Mutating a minibinder against PucB

The target is purine catabolism protein PucB from a Lachnospiraceae bacterium.

Target sequence: MRQTYESTMKSSWAAHEKLLPVGCVIMASGLGRRFGGNKLLSDFHGKPLVSHAIRKAACFPFAKSLVVTRHEEIARLCVMEDIPFLLHQLPRKNDTLRLGLGRLLAEAGNQTQCQSSIGDRGTGTGLAGCLFWPADQPLVSPESLNALVHAFSQFPGSICRLGYEDTAGSPILFGQEYFPELMALPEDKGGSFLAQKYPAQVKIVPARDKYELYDIDTPEDLVFLSSYF

Starting binder sequence: MKKESLEELQESFDEAQADIFKFMLEARKAMKKGKLSKKEAKKFKKKMMKMFDELIEELSKLRKLQIELEEEEKKK

This is the structural model for those sequences.
């Protein structure tokens, strides 16, 4: 009886209403030292590992999408898949996040027209939030992307993280009020650092299974997850 | 002959990349407003690949200068 009420409420909540405009940054600068090459180019079910995130982002109605990478071949895949990209050579952990968000904010500000002048970071952006998706998590589902954006649209001041049981992970969706702090992150910190700073603002959105949170770091991870299909 | 600085090459690369980004957004707008023919879609793709090849040439110049400066720094 109580389980039925909770299921009904979740169905009603998931079916409820309009979605806010959310950007997506696919973070694809990682190399994977244990692969002897770029792990994101390794074969996973007949295509490069990175292509799984790229293709899902291309099919999902994000307001803006961007792949951020240090790797020419990944940028080439983006041209082939018709996904905007940003190619860079910066080495720090937060460079991918910062460059991606900065590019989306500059473009959104141009579209929404700043009230006084172009380049004012305090003016409207046209994005209510931005989702940061590590490309080494190839099994994130379209249903989980939708659940993240839906939860965020109901609580626009929140930080929505994909999670499973007791584990909180990525992707992470930040509301626009966090954008200045994301742009100012310490060089060795990523989005998780900021989410941990504001635990009261974090909403955990349940994944369909634990493998959606699984990142591929080693060849053994790749082999294991290949059997998941 | 004037030597391009690292800053000048970085700006040139950034500008070329911003041009590709804007072109891809305009292509997406055209797709959303109406159906692109297969011929038109191929034209957009061909132009994007050409712009990408030019971007990689700019990156190669930037990388070459970075290596030269690092080697000069080590000799000091």
């Amino acid at each position: 009886m109580r389980q039925t009420y909770e299921s009904t409420m979740k169905s009603s909540w998931a079916a409820h209403e309009k979605l806010l405009p959310v950007g997506c940054v696919i973070m694809a600068s990682g190399l994977g030292r244990r692969f002897g090459g770029n792990k994101l180019l390794s074969d996973f079910h007949g295509k490069p590992l990175v292509s799984h995130a790229i293709r899902k982002a291309a099919c999902f109605p994000f307001a803006k999408s961007l792949v951020v990478t240090r790797h020419e071949e990944i940028a080439r895949l983006c041209v082939m898949e018709d996904i905007p990209f940003l190619l860079h050579q910066l080495p720090r952990k937060n460079d991918t996040l910062r460059l991606g968000l900065g590019r989306l904010l500059a473009e959104a500000g141009n579209q929404t027209q700043c009230q006084s002048s172009i380049g004012d970071r305090g003016t409207g952006t046209g994005l209510a939030g931005c989702l940061f998706w590590p490309a080494d998590q190839p099994l994130v589902s379209p249903e989980s992307l939708n659940a993240l954006v839906h939860a965020f649209s109901q609580f626009p001041g929140s930080i929505c993280r994909l999670g499973y049981e007791d584990t909180a992970g990525s992707p992470i969706l930040f509301g626009q009020e966090y954008f200045p702090e994301l742009m100012a992150l310490p060089e060795d910190k990523g989005g998780s650092f900021l989410a941990q700073k504001y635990p009261a603002q974090v909403k955990i959105v349940p994944a369909r299974d634990k493998y959606e949170l699984y990142d591929i770091d080693t060849p053994e991870d790749l082999v294991f997850l290949s059997s998941y299909f | 002959m004037k030597k391009e600085s690292l800053e000048e090459l970085q700006e040139s690369f950034d500008e070329a990349q911003a041009d590709i980004f804007k072109f891809m957004l305009e292509a997406r707008k055209a797709m959303k407003k109406g159906k692109l023919s297969k011929k038109e879609a191929k034209k957009f793709k061909k132009k994007m690949m050409k712009m990408f090849d030019e971007l990689i040439e700019e990156l190669s110049k930037l990388r070459k200068l970075q290596i030269e400066l690092e080697e000069e720094e080590k000799k000091k």

All structures and binding effects described here are computed predictions, not experimental results.

What do K22→R and R28→I do to the starting binder? Together they are predicted to boost binding. On the binder's first helix, K22 has no lasting contact with the target, whereas R22 forms a salt bridge with target E107. I28 gives up arginine's hydrogen bond to the backbone of target D82 and instead rests against D82, I83 and P84, a loop whose isoleucine and proline plausibly suit a nonpolar partner. Either mutation could be responsible. Both are carried forward into the parent sequence, the design on which each new variant is built and against which it is judged.

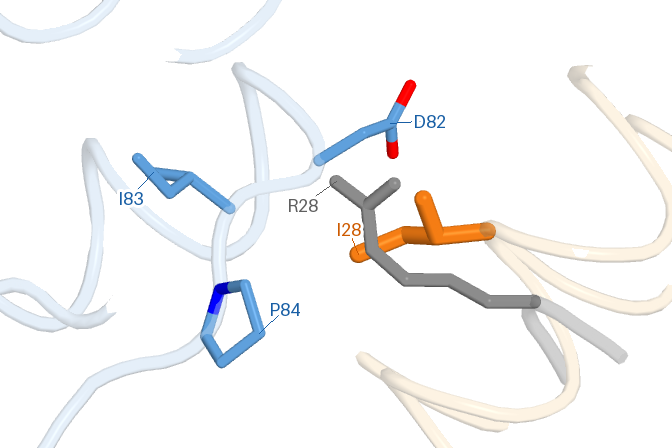
R28→I beside target D82, I83 and P84, with the old side chain gray, the new one orange and target residues blue. These views use one predicted model apiece and draw its polar contacts as dashes; the discussion ignores those that don't recur across predictions.

What happens with I20→T, L25→E, M48→A and F52→L? This variant is predicted to be advantageous. On the first helix, T20 keeps isoleucine's contact with target F85, while E25 trades a contact with target P84 for a salt bridge to K64, despite lying near the similarly charged E107. On the second helix, A48 settles against target V79, which methionine only grazed, and L52 lets go of V79 but retains A75, R76 and F85. The new charge pair or a closer fit of smaller side chains may explain the gain. All four mutations enter the parent sequence.

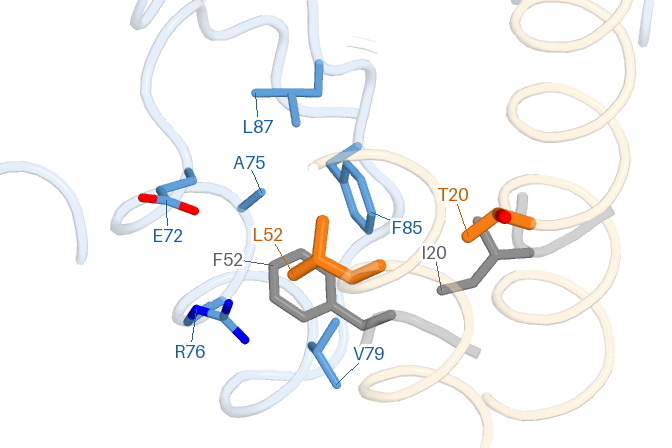
F52→L and I20→T with target E72, A75, R76, V79, F85 and L87.

How does the binder respond to I56→V and L65→T? The pair is predicted to be tolerated, with little change either way. Valine is one carbon smaller than isoleucine but still reaches target E72, and binder position 65 makes no consistent contact with either side chain. The parent sequence stays as it is.

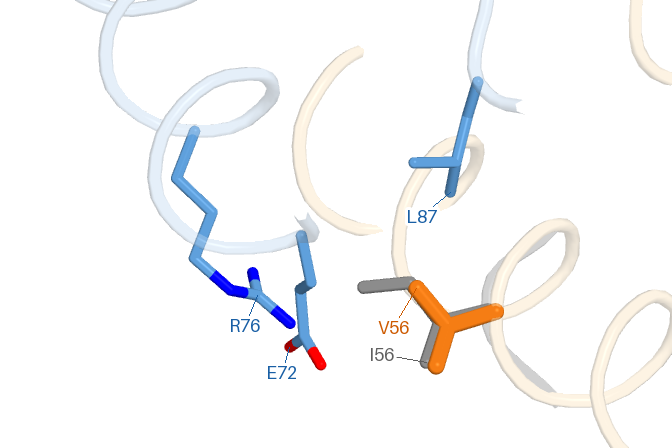
I56→V near target E72, R76 and L87.

What about S60→A and R63→K, on the second helix? Predicted binding is essentially unchanged, and neither is adopted. Binder position 60 does not engage the target before or after. Lysine at 63 preserves both the positive charge and arginine's glancing contact with target Q89.

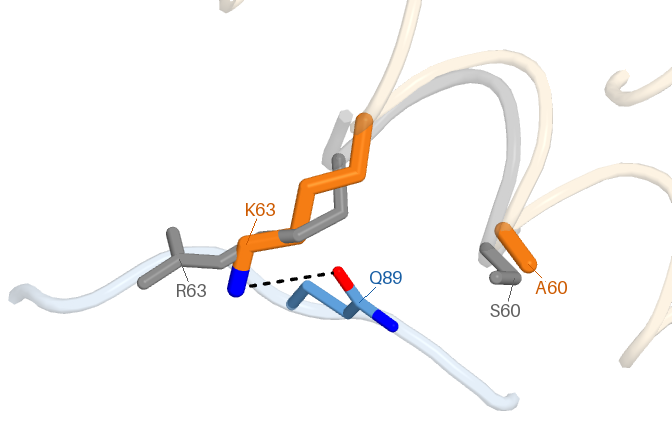
R63→K and S60→A with target Q89.

What comes of F13→N, D14→Q, A48→V and R63→E? They are predicted to be severely damaging and are dropped. The variant cannot be placed reliably on the target, so its contacts are unknown. In the parent sequence, binder F13, D14 and R63 only brush target L87, R103 and Q89, respectively, while A48 sits against V79. A branched valine might fit poorly there, or glutamate at 63 might be repelled by target E72, but the cause is unresolved.

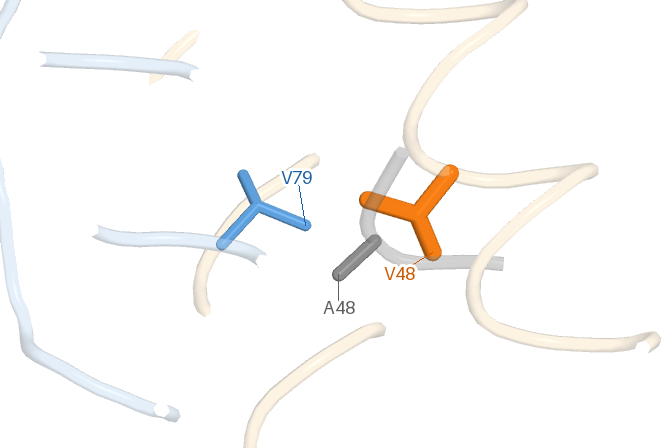
A48→V next to target V79.

How do F21→T, M49→D, I56→R and R63→D fare? The set is expected to hurt binding badly, and with no dependable bound structure, it is discarded. Threonine is much smaller than binder F21, whose ring lies among target L66, P84, R103 and E107. Charges replace M49, which contacts target R76, V79 and M80, and I56, which contacts E72, while the charge at 63 is reversed. Losing so much nonpolar surface at once is a likely explanation.

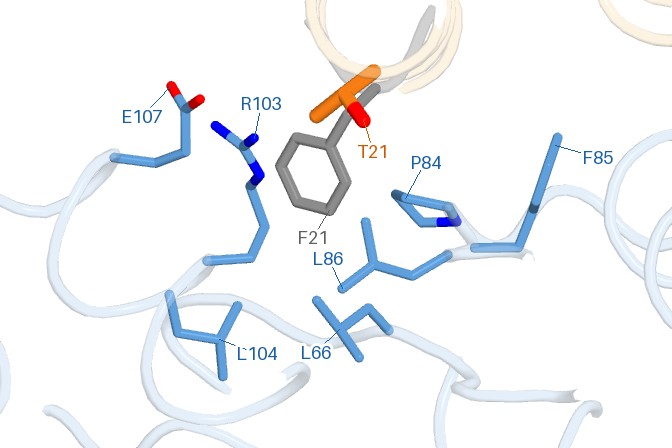
F21→T, overlaid on the parent sequence's pose, with target L66, P84, F85, L86, R103, L104 and E107.

What is the effect of R22→P, A48→S, L55→Y and L59→H? They are predicted to diminish binding sharply and are not kept. The binder adopts a different pose. P22 loses the salt bridge to target E107, and proline tends to disrupt helices. S48 leaves target V79 and skims A106. Y55 moves from target F85 to L90, D95 and L99, hydrogen bonding to D95, while H59 moves from L87, H88 and Q89 to L90 and P91. These new contacts apparently cannot replace the old arrangement.

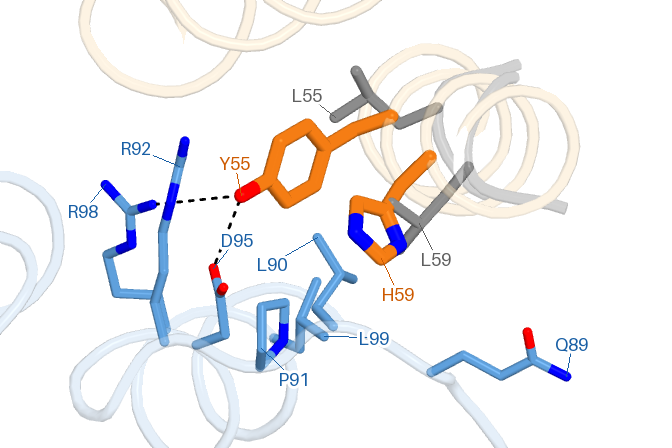
L55→Y and L59→H, with the old binder overlaid on the new pose, near target Q89, L90, P91, R92, D95, R98 and L99.

Where do F21→E, M31→N, D53→E and L55→V lead? This combination is predicted to be damaging, so the parent sequence stands. E21 forms a salt bridge with target R103 but gives up the ring's broad contact with L66, P84 and their neighbors. The shorter V55 loses target F85 and only grazes L87, and binder T20 loses F85 too. E53 preserves the salt bridge to target R76, and N31 sheds only a faint contact with D82. The new charge pair probably fails to make up for the lost nonpolar packing.

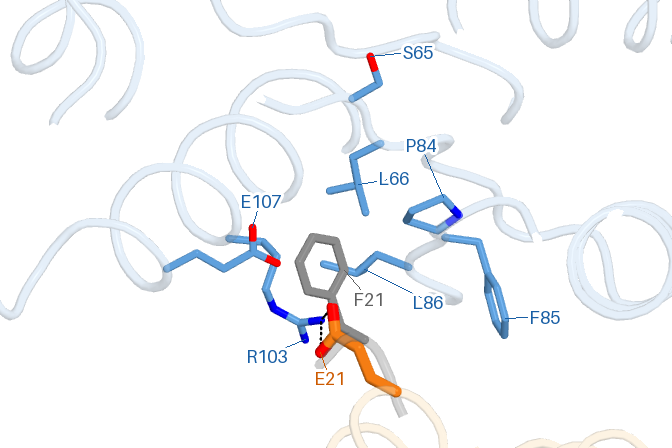
F21→E among target S65, L66, P84, F85, L86, R103 and E107.

What follows from Q17→N, K47→Q, L52→Y and R63→K? The predicted effect is neutral, and none is carried forward. N17 retains the hydrogen bond to the backbone of target L87, though not glutamine's packing against L86 and L87. Y52 keeps target A75 and R76, loses F85 and hydrogen bonds to the backbone of E72. K63 pairs with target E72 and leans on Q89, while position 47 stays out of contact. Binder D53 loses its salt bridge to target R76, so gains and losses may cancel.

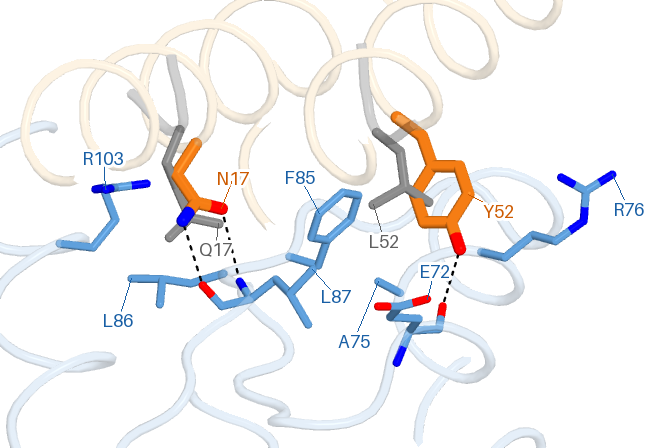
L52→Y and Q17→N with target E72, A75, R76, F85, L86, L87 and R103.

What do M1→G and E68→Q change? They are predicted to be tolerated without benefit and are left out. One lies at the binder's N-terminus and the other late in its second helix, and neither position holds a contact with the target before or after.

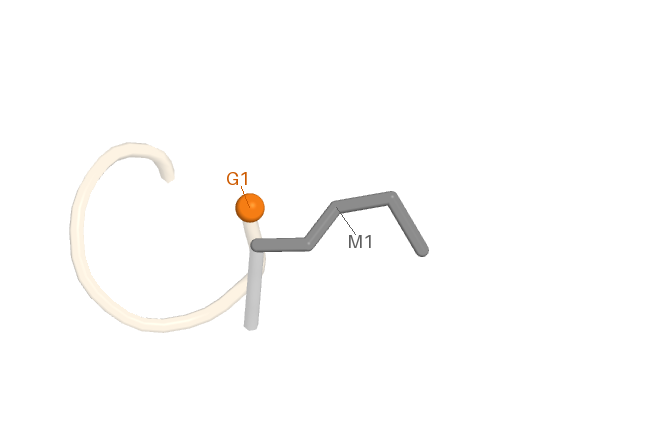
M1→G, with no target residue near enough to draw.

How does the design take I28→F and D53→L? A large drop in binding is predicted, and both are rejected. Where I28 nestles against target D82, I83 and P84, F28 makes no lasting contact. L53 exchanges the salt bridge with target R76 for contact with V79. Binder M24 also loses target V79 and F85, and binder K32 loses its hydrogen bond to the backbone of target A58. The bulky ring may unseat this part of the first helix, though the mutation at 53 could contribute.

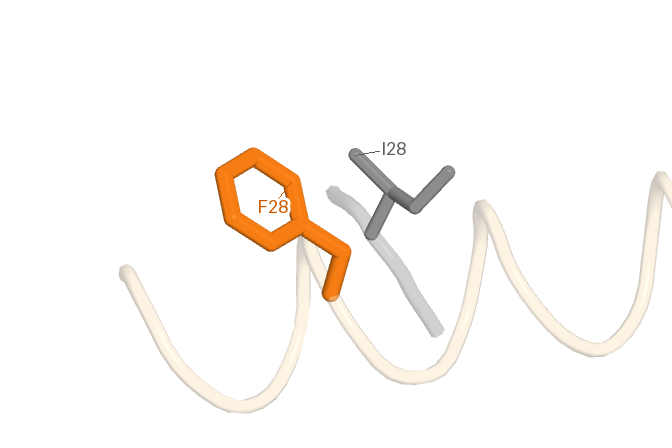
I28→F, with the old binder overlaid on the new pose and no target residue near enough to draw.

What happens when E11→A, Q17→N, I56→V and R63→K are combined? Binding is expected to stay about level, so the parent sequence is retained. Binder position 11 has no target partner either way. N17 again holds the hydrogen bond to the backbone of target L87, this time also touching L86. V56 still meets target E72, and K63 just reaches Q89. The shorter amide seems sufficient for the backbone bond.

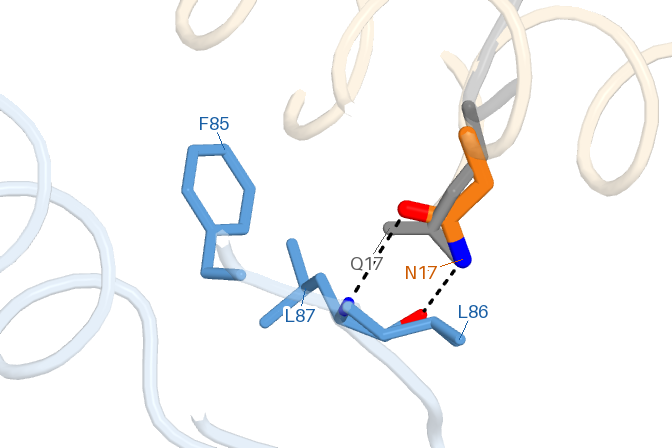
Q17→N beside target F85, L86 and L87.

What about F13→Y with R63→Q? These are predicted to be tolerated, but bring no clear gain and are not adopted. Y13 turns a marginal contact with target L87 into a hydrogen bond to its backbone, and Q63 sits more firmly against Q89 than arginine does. Binder Q17 gains a hydrogen bond to the backbone of target F85 while losing its packing against L87. Position 63 appears not to need a positive charge.

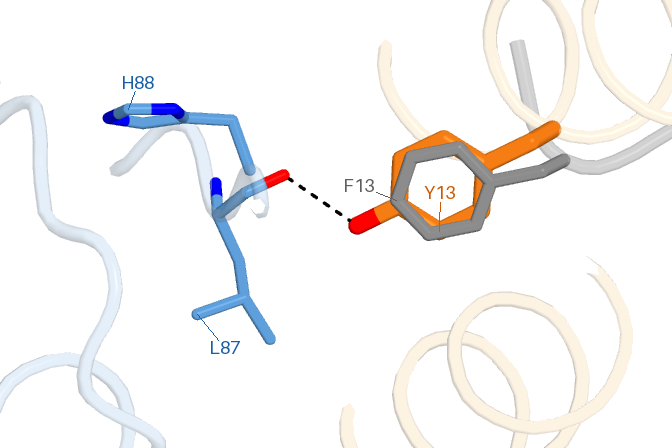
F13→Y with target L87 and H88.

What results from F21→Y, A48→K, M49→R and L59→V? The variant is predicted to diminish binding and is set aside. Y21 keeps the ring's contacts and adds a hydrogen bond to target E107. K48 swaps target V79 for a salt bridge with D82, R49 loses methionine's hold on R76, V79 and M80, and V59 loses H88. Binder K45 also loses its hydrogen bond to the backbone of target M80. Putting long, charged side chains over the nonpolar V79 and M80 is a plausible cause.

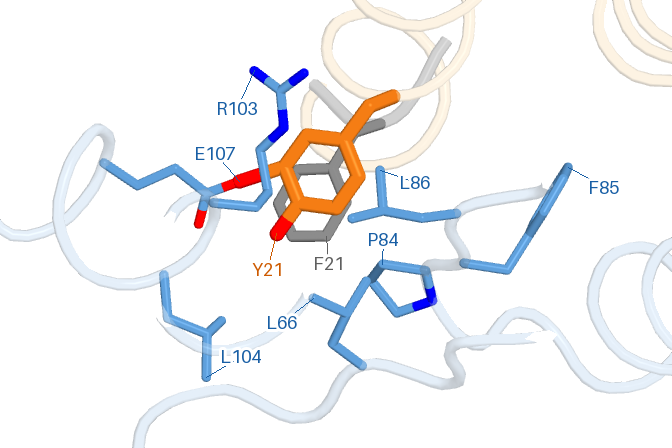
F21→Y among target L66, P84, F85, L86, R103, L104 and E107.

How do A18→D, K45→L, M49→I and L52→F play out? They are expected to hurt binding greatly, yield no trustworthy pose and are not carried forward. Leucine cannot reproduce binder K45's salt bridge to target D82 or its side-chain hydrogen bonding, and isoleucine is shorter than the methionine spanning target R76, V79 and M80. Those seem likelier culprits than D18, which replaces an alanine at the fringe of target R103, or F52, which occupied its site in the starting binder.

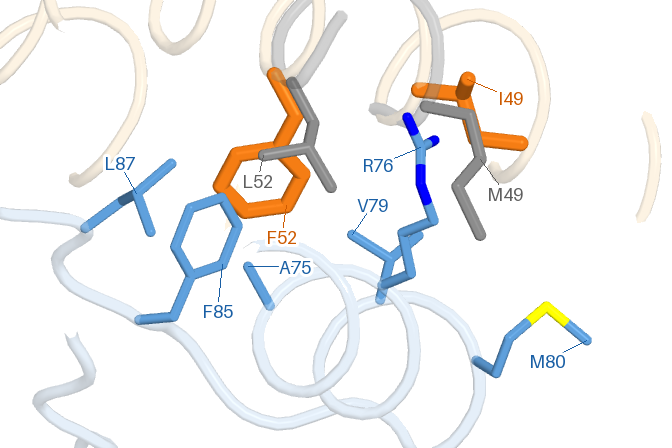
L52→F and M49→I, overlaid on the parent sequence's pose, with target A75, R76, V79, M80, F85 and L87.

What do F44→L and I56→V do? No appreciable change in binding is predicted, and the parent sequence remains. Binder position 44 makes no regular contact as either residue, and V56 once more maintains the contact with target E72.

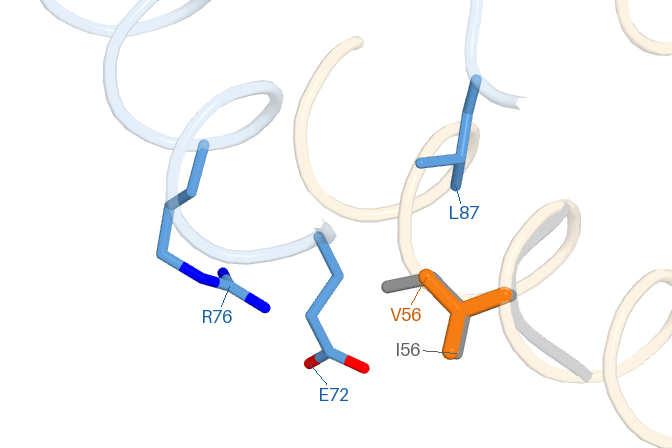
I56→V alongside target E72, R76 and L87.

What is the outcome of F21→K, I28→Y, K45→H and L62→D? They are predicted to be highly damaging and are discarded. No reliable complex emerges. The binder loses the ring facing target L66 and P84, the compact isoleucine against D82, I83 and P84, and the lysine that engages M80 and D82. L62 only skims target Q89. Disturbing several anchors together probably explains the result.

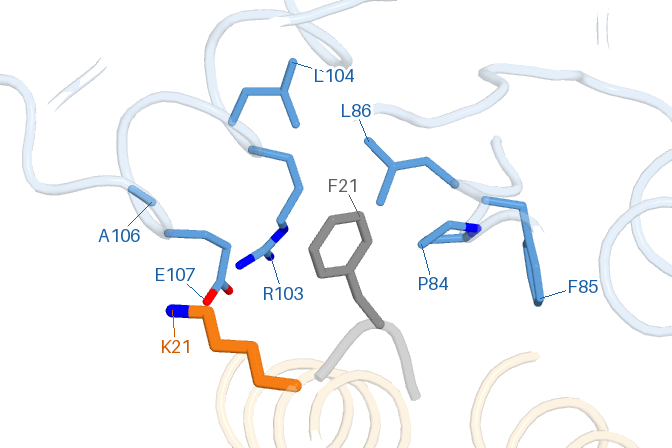
F21→K, overlaid on the parent sequence's pose, with target P84, F85, L86, R103, L104, A106 and E107.

Which design comes out best? It is the one carrying I20→T, K22→R, L25→E, R28→I, M48→A and F52→L. It is predicted to bind far better than the starting binder, with a confidently modelled interface.

Final binder sequence: MKKESLEELQESFDEAQADTFRFMEEAIKAMKKGKLSKKEAKKFKKKAMKMLDELIEELSKLRKLQIELEEEEKKK

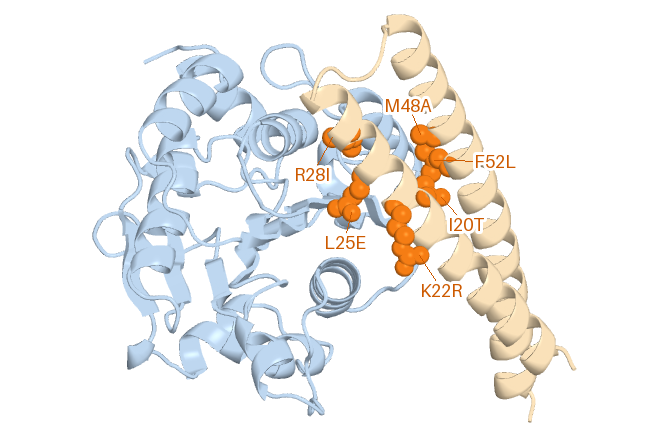
The whole final complex, with the target pale blue, the binder pale orange and side chains that differ from the start as orange spheres.

What does this target want from a binder? The predictions favor two helices presenting a largely nonpolar face to the target stretch from A75 to Q89. On the binder's first helix, that means phenylalanine at 21 against target L66 and P84, methionine at 24 over V79, P84 and F85, and isoleucine at 28 against the D82 loop. On the second, they favor a small alanine at 48 and methionine at 49 by target V79, leucine at 55 by F85 and leucine at 59 by L87 to Q89. Position 52 accepts leucine or tyrosine, and 56 isoleucine or valine.

Around this core, the favored polar contacts are glutamine or asparagine at binder 17 to the backbone of target L87, binder R22 to target E107, binder E25 to target K64, and binder K45 to target M80 and D82. Binder D53 pairs with target R76, although one variant loses that bridge at no net predicted cost. Position 63 accepts arginine, lysine or glutamine.

The predictions argue against small or charged residues at binder 21, aromatic rings at 28, charges at 49, proline at 22, acids at 63, and replacing K45, L55 or L59. Each warning comes from variants with several mutations, so the individual blame remains an inference.